# Mutational analysis of a minibinder against a Nitrospirota cyclase

An isoleucine projecting from a helix marked the binding site on the target, a cyclase from Nitrospirota. It formed a hydrophobic patch with a nearby methionine and a strand isoleucine, bordered by charged side chains.

Target sequence: MDMPTYMLMRLKVRDFFTWKKIYDTQLMKRIEVGLIEKYLFQGTDDTTEVTILYQAKDLARARAFSASPELRERMEKAGVVKGPEIYFLNSYSEAVAMASGF

Starting sequence of the 85-residue minibinder: SKEKEKFNLLLDAIIEILKEQFKENPEEFEYIAKKIKKFAKKNPGDKNALLQAVTDLASDKISDRKQFLSLAKKIDKVNKEIEAL

Co-folded model of the target and the binder:
Amino acid sequence: MDMPTYMLMRLKVRDFFTWKKIYDTQLMKRIEVGLIEKYLFQGTDDTTEVTILYQAKDLARARAFSASPELRERMEKAGVVKGPEIYFLNSYSEAVAMASGF
Amino acid sequence: SKEKEKFNLLLDAIIEILKEQFKENPEEFEYIAKKIKKFAKKNPGDKNALLQAVTDLASDKISDRKQFLSLAKKIDKVNKEIEAL
């Protein structure tokens, strides 16, 4: 429960600004499924390659959403043409820091 | 402009919501309010950036999921009311 869990998402979009505009409207949905954006990256060689790192505050809800038809529908409407590729991750460095008590 | 006025109304409403949320911890309220006001000065009129910054800061200070969701819903409700003006 207390160890930070993350969700890494990679996708390719038709147009970054069109996608970003729609992405911004979905903040409450992200909050409802426990996803807090920490970084939003664009590929250095291709700005339509998008990578997002979220903290997953509620792993069960995030997993369910990531597998849902709702996510696929939202991605299609936003102009996602490849992906999403989704990975759930634990932070090894934060786990070590917590065990050290610093 | 009308969008600038709506942004300022949203900022003021968010600050009042946070003041109530952290009424038992005024030092924490002052810290968060200061950071949000600074962010708003650097990003004037950008409502979506403001909402994300508020959400990011509040998520670090509120560990209880139900309490955090309740706060987020209050902010979302006010945002929608101001958009309708």
């Amino acid at each position: 429960m207390d160890m930070p869990t993350y969700m890494l998402m990679r996708l390719k979009v038709r147009d970054f600004f069109t996608w970003k505009k729609i992405y911004d409207t979905q903040l409450m949905k992200r909050i409802e499924v426990g996803l807090i954006e920490k970084y939003l990256f664009q590929g250095t060689d291709d700005t339509t390659e998008v990578t997002i790192l979220y903290q997953a505050k509620d792993l069960a809800r995030a997993r369910a959403f990531s597998a849902s038809p709702e996510l696929r529908e939202r991605m299609e409407k936003a102009g996602v043409v490849k992906g999403p590729e989704i990975y759930f991750l634990n932070s090894y460095s934060e786990a070590v820091a917590m065990a050290s008590g610093f | 402009s009308k969008e600038k006025e709506k942004f300022n109304l949203l900022l003021d409403a968010i600050i009042e919501i946070l003041k109530e949320q952290f009424k038992e911890n005024p030092e924490e309220f002052e810290y968060i309010a200061k950071k949000i006001k600074k962010f708003a000065k650097k990003n004037p009129g950008d409502k979506n950036a403001l909402l994300q910054a508020v959400t990011d800061l509040a998520s670090d200070k509120i560990s209880d999921r139900k309490q955090f969701l309740s706060l987020a819903k209050k902010i979302d409700k006010v945002n929608k009311e101001i958009e309708a003006l």

In the starting complex, binder Thr55 on helix 3 and Phe68, Leu69 and Ala72 on helix 4 surrounded that helical isoleucine, target Ile31. At the polar rim, binder Asp60 paired with target Lys38, and binder Arg65 with target Asp58. A script made each variant from the best binder so far, termed the parent sequence. All structures and outcomes came from a predictive model rather than measurement, and real binding may differ.

## 1. Arg65 to Tyr and Lys73 to Arg

Computed binding went up when Arg65 to Tyr was combined with Lys73 to Arg. Binder Arg65 had bridged to target Asp58 and hydrogen-bonded to the Glu32 backbone, but lay against the like-charged target Arg61. Tyrosine instead rested on target Gly34 and Lys57. Binder Lys73 had only grazed target Met28, whereas arginine formed a salt bridge with target Glu32, albeit near Arg61. Relief of repulsion at 65 or the new ion pair could have helped, and both mutations were carried forward.

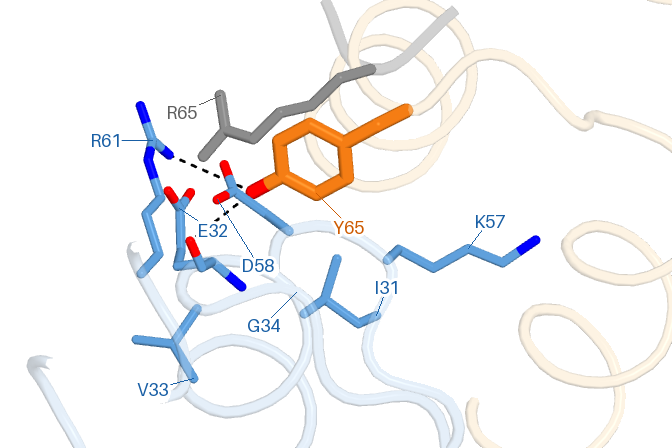
Arg65 to Tyr near target Gly34, Lys57, Asp58 and Arg61, with the old side chain gray, the new one orange and target residues blue. These views use one predicted model apiece and draw its polar contacts as dashes; the discussion ignores those that don't recur across predictions.

## 2. Asp56 to His

Asp56 to His left computed binding essentially unchanged. On binder helix 3, a marginal contact with target Glu37 gave way to histidine lying against target Lys38, and binder Gln52 settled against target Glu37. These added contacts brought no evident benefit, and the parent sequence was retained.

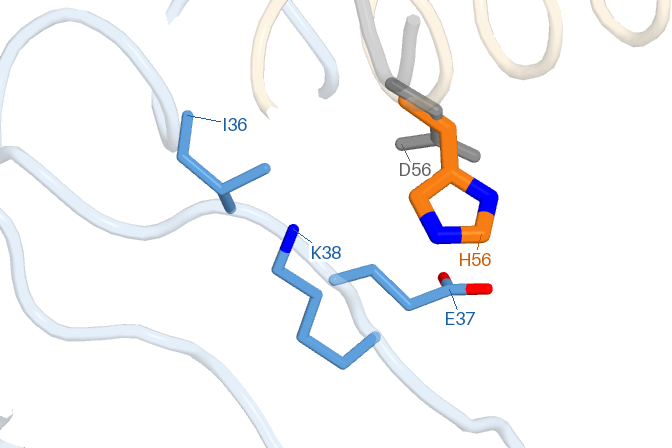
Asp56 to His beside target Ile36, Glu37 and Lys38.

## 3. Leu51 to Arg and Tyr65 to Arg

The variant carrying Leu51 to Arg and Tyr65 to Arg came out behind in the prediction. Binder Arg51 made fuller contact with target Leu27 than leucine had, and binder Asp56 gained a salt bridge to target Lys38. Arg65 recovered its original interactions, including the close approach to target Arg61, while binder Arg73 lost its bridge to target Glu32. Renewed repulsion or the lost bridge may have outweighed the gains, although a cost from Arg51 could not be excluded. Neither mutation was kept.

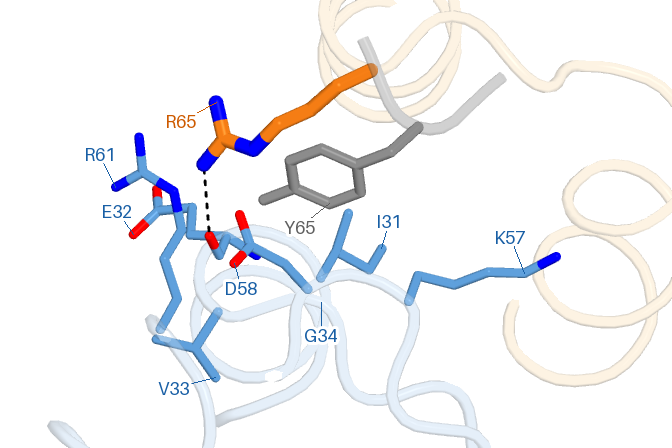
Tyr65 to Arg near target Glu32, Asp58 and Arg61.

## 4. Leu69 to Ile

Leu69 to Ile was computed to be favorable and entered the parent sequence. Leucine on helix 4 had pressed against target Ile31 and Glu32, whereas isoleucine only brushed these residues and Arg61. Binder Arg73 also ceased to lie near target Arg61. Reduced repulsion was a possible explanation, since lighter packing alone did not account for the gain.

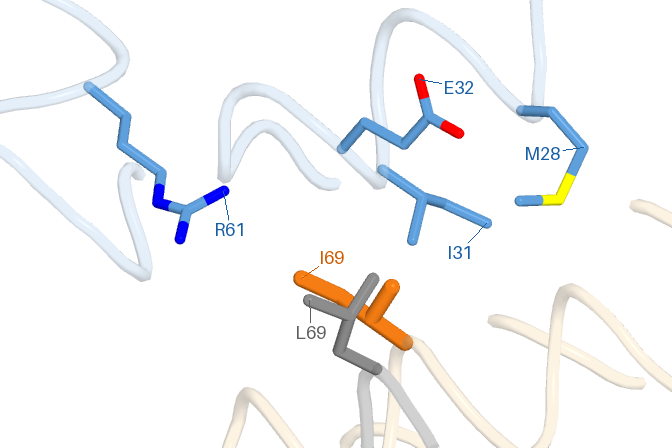
Leu69 to Ile facing target Met28, Ile31, Glu32 and Arg61.

## 5. Thr55 to Leu

With Thr55 to Leu, computed binding went down. The larger side chain kept threonine's contact with target Ile31 and extended to Leu27, and binder Asp56 paired with target Lys38. However, binder Tyr65 lost its packing against target Ile31, suggesting that extra bulk on helix 3 disturbed the fit around that residue. Threonine was retained.

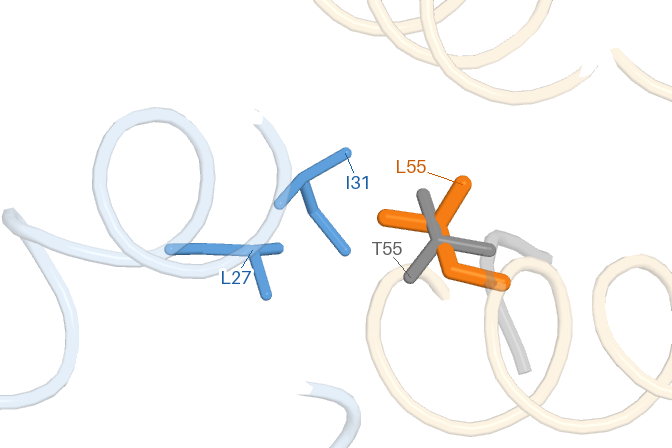
Thr55 to Leu beside target Leu27 and Ile31.

## 6. Gln52 to Asp and Tyr65 to Phe

Together, Gln52 to Asp and Tyr65 to Phe came out far behind in the prediction and were discarded. The neutral glutamine had lightly touched target Leu27, Arg30 and Glu37, whereas aspartate placed a negative charge near Glu37. Phenylalanine lay against target Gly34, Lys57, Asp58 and Arg61, but lost tyrosine's packing with Ile31 and, lacking a hydroxyl, the hydrogen bond to its backbone. Charge repulsion and the missing bond were both plausible causes.

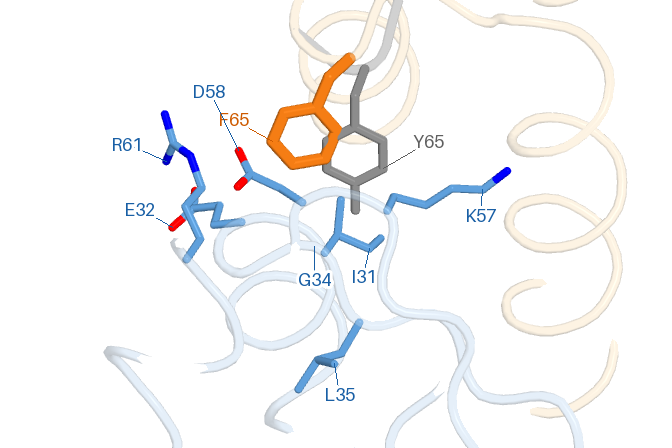
Tyr65 to Phe among target Ile31, Gly34, Lys57, Asp58 and Arg61.

## 7. Tyr65 to Leu and Arg73 to Trp

Tyr65 to Leu with Arg73 to Trp was computed to be strongly unfavorable. Like phenylalanine, leucine contacted target Gly34, Lys57, Asp58 and Arg61 without bonding to the Ile31 backbone. Tryptophan covered target Met28 and Glu32, but replaced arginine's salt bridge to Glu32 with a hydrogen bond. Each mutation thus gave up a polar interaction, and their costs could not be separated. The parent sequence stood.

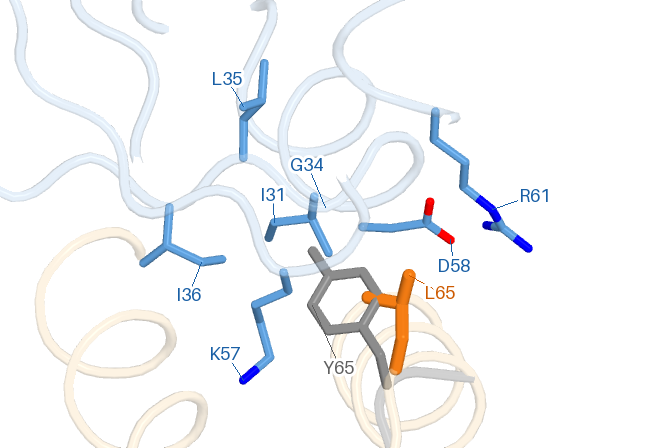
Tyr65 to Leu near target Ile31, Gly34, Lys57 and Arg61.

## 8. Phe68 to Asn

Computed binding went down sharply with Phe68 to Asn, which was rejected. The phenyl ring on helix 4 had spanned target Ile31 and Ile36. The variant could not be placed reliably on the target, so its contacts were unknown, but a small polar amide was probably a poor cover for this hydrophobic surface.

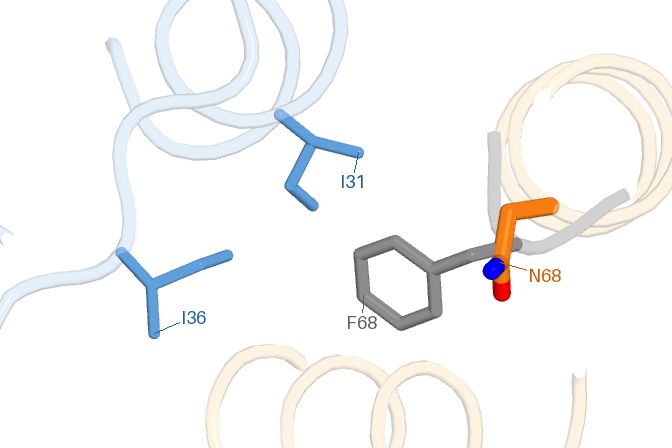
Phe68 to Asn with target Ile31 and Ile36.

## 9. Asp56 to Ser and Tyr65 to Leu

Pairing Asp56 to Ser with Tyr65 to Leu gave a variant roughly level with the parent sequence in the prediction. Leucine again lost tyrosine's interactions with target Ile31. Aspartate had only skimmed target Ile36 and Glu37, whereas serine hydrogen-bonded to target Lys38, including through the backbone. Binder Ser59 also bonded to that lysine, and binder Ile62 and Phe68 engaged target Lys57. These gains may have offset a loss at position 65, but neither mutation was adopted from this variant.

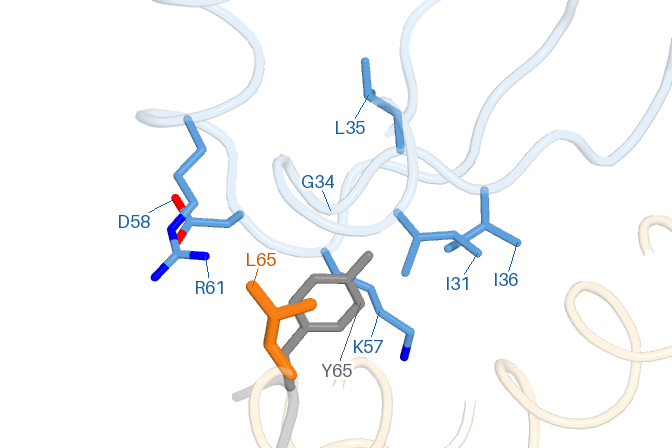
Tyr65 to Leu alongside target Ile31, Gly34, Lys57 and Asp58.

## 10. Ile69 to Phe

Ile69 to Phe fell far behind in the prediction. Isoleucine had sat lightly against target Ile31, Glu32 and Arg61, and with phenylalanine no dependable binding arrangement emerged. The rigid ring may have been too large for the space, and isoleucine stayed.

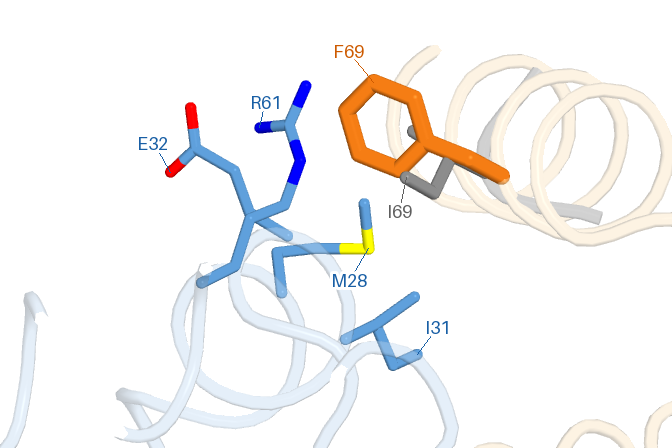
Ile69 to Phe with target Met28, Ile31, Glu32 and Arg61.

## 11. Phe68 to Tyr

The mutation Phe68 to Tyr was computed to be highly unfavorable and was not kept. The ring still lay across target Ile31 and Ile36, although binder Tyr65 lost its packing against target Ile31. The contacts did not explain so large a drop, but burying a hydroxyl against hydrophobic side chains could have carried a desolvation cost.

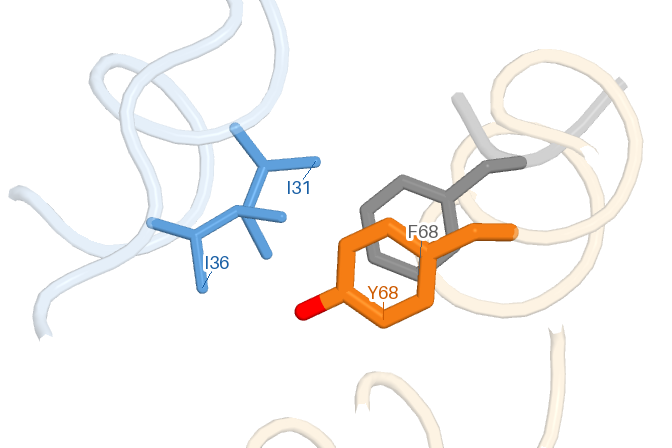
Phe68 to Tyr opposite target Ile31 and Ile36.

## 12. Tyr65 to Asn

Tyr65 to Asn sent computed binding steeply down. Tyrosine had bonded to the target Ile31 backbone and rested against Ile31, Gly34 and Lys57, while the shorter asparagine scarcely reached target Lys57 and Asp58. Hydrogen-bonding capacity without the ring's reach and surface appeared insufficient, and tyrosine remained.

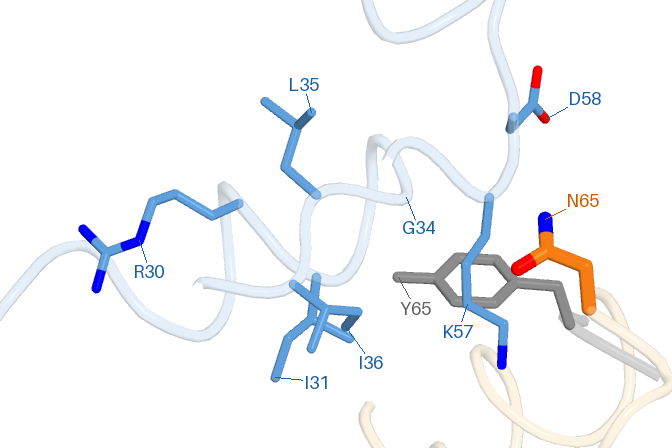
Tyr65 to Asn near target Ile31, Gly34, Lys57 and Asp58.

## 13. Thr55 to Ala

Thr55 to Ala came out ahead in the prediction and was carried forward. Threonine's packing against target Ile31 shrank to glancing contacts with Leu27 and Ile31. Meanwhile, binder Gln52 leaned on target Glu37 and bonded to its backbone, and binder Asp56 bridged to target Lys38. That bridge had also appeared with the unfavorable Leu55, so it was unlikely to be the whole explanation. A smaller side chain may have let helix 3 seat better along the target strand.

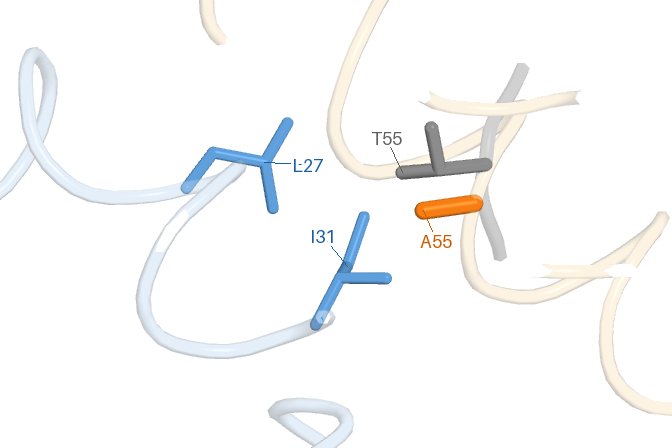
Thr55 to Ala beside target Leu27 and Ile31.

## 14. Asp56 to Ser and Leu57 to Ala

With Asp56 to Ser and Leu57 to Ala, computed binding went up, and both joined the parent sequence. Serine exchanged aspartate's salt bridge to target Lys38 for hydrogen bonding, partly through the backbone. Binder Ser59 gained bonds to target Gln55 and Lys57, and binder Ile62 a backbone bond to Lys57. In return, binder Asp60 lost a salt bridge to target Lys57, and Tyr65 lost its hold on target Ile31. Similar bonding in variant 9 pointed to serine as the source of the network. Binder position 57 had no stable target contact with either residue, but an indirect contribution from alanine remained possible.

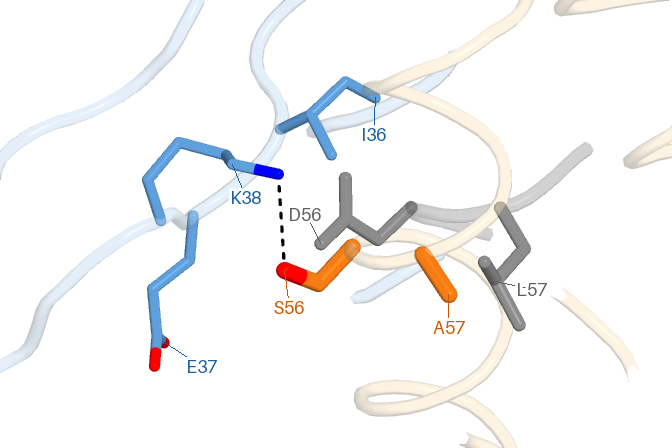
Asp56 to Ser and Leu57 to Ala with target Ile36, Glu37 and Lys38.

## 15. Leu9 to Ile

Leu9 to Ile was computed to be about neutral and was not adopted. Neither side chain on binder helix 1 made lasting contact with the target, consistent with a conservative exchange outside the interface.

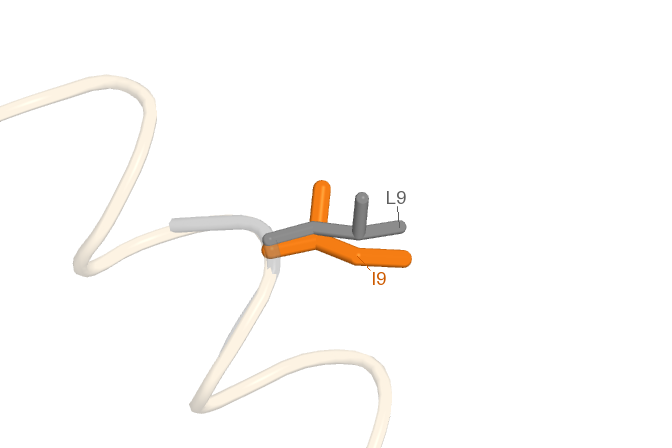
Leu9 to Ile, with no target residue close enough to be drawn.

## 16. Ser63 to Gly and Ala72 to Phe

The combination of Ser63 to Gly and Ala72 to Phe came out behind in the prediction and was dropped. Binder loop position 63 grazed target Lys57 with either residue. Alanine on helix 4 had contacted target Met28 and Ile31, but phenylalanine kept only Ile31. Binder Ser59 traded a hydrogen bond with target Lys57 for one with Lys38, and binder Tyr65 gained one to target Arg61. Either crowding by the ring or loop flexibility from glycine could have been responsible.

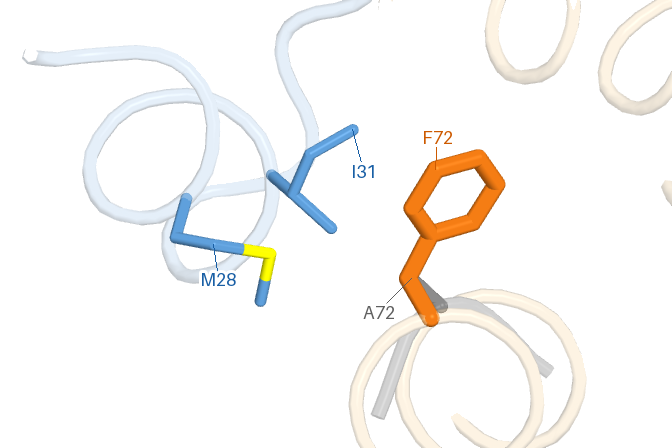
Ala72 to Phe next to target Met28 and Ile31.

## Final design and preferences of the site

Variant 14 was the best overall and came out far ahead of the starting design in the prediction. It carried Thr55 to Ala, Asp56 to Ser, Leu57 to Ala, Arg65 to Tyr, Leu69 to Ile and Lys73 to Arg.

Final sequence: SKEKEKFNLLLDAIIEILKEQFKENPEEFEYIAKKIKKFAKKNPGDKNALLQAVASAASDKISDYKQFISLARKIDKVNKEIEAL

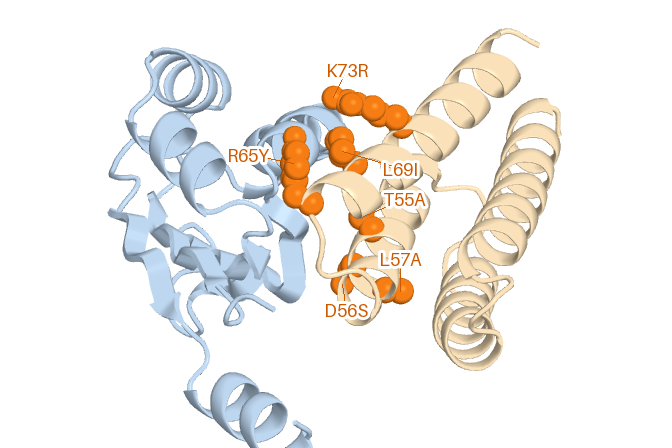
The final complex, with the target pale blue, the binder pale orange and side chains that differ from the start as orange spheres.

The predictions favored a closely fitted hydrophobic center, with binder Phe68 across target Ile31 and Ile36, isoleucine at 69, and small residues at 55 and 72. Binder Ala72 and Asp76 covered target Met28. At binder position 65 they favored tyrosine, which finally lay against target Glu32, Gly34, Lys57, Asp58 and Arg61 and bonded to the Glu32 backbone. Its hydrogen-bond partner shifted between designs, suggesting that a long aromatic side chain with a polar tip mattered more than any particular bond.

At the rim, the favored design used neutral hydrogen-bonding residues on helix 3, with Gln52 facing target Glu37, Ser56 facing target Lys38, and Ser59 facing target Gln55 and Lys57, supported by a backbone bond from binder Ile62. Complementary charges joined binder Asp60 to target Lys38 and binder Arg73 to target Glu32. The predictions disfavored polar groups at binder position 68, a short amide at 65, and added bulk at 55 or 69. Paired mutations also argued, less firmly, against a large ring at 72 or 73 and against like charges from binder position 52 near target Glu37 or position 65 near target Arg61.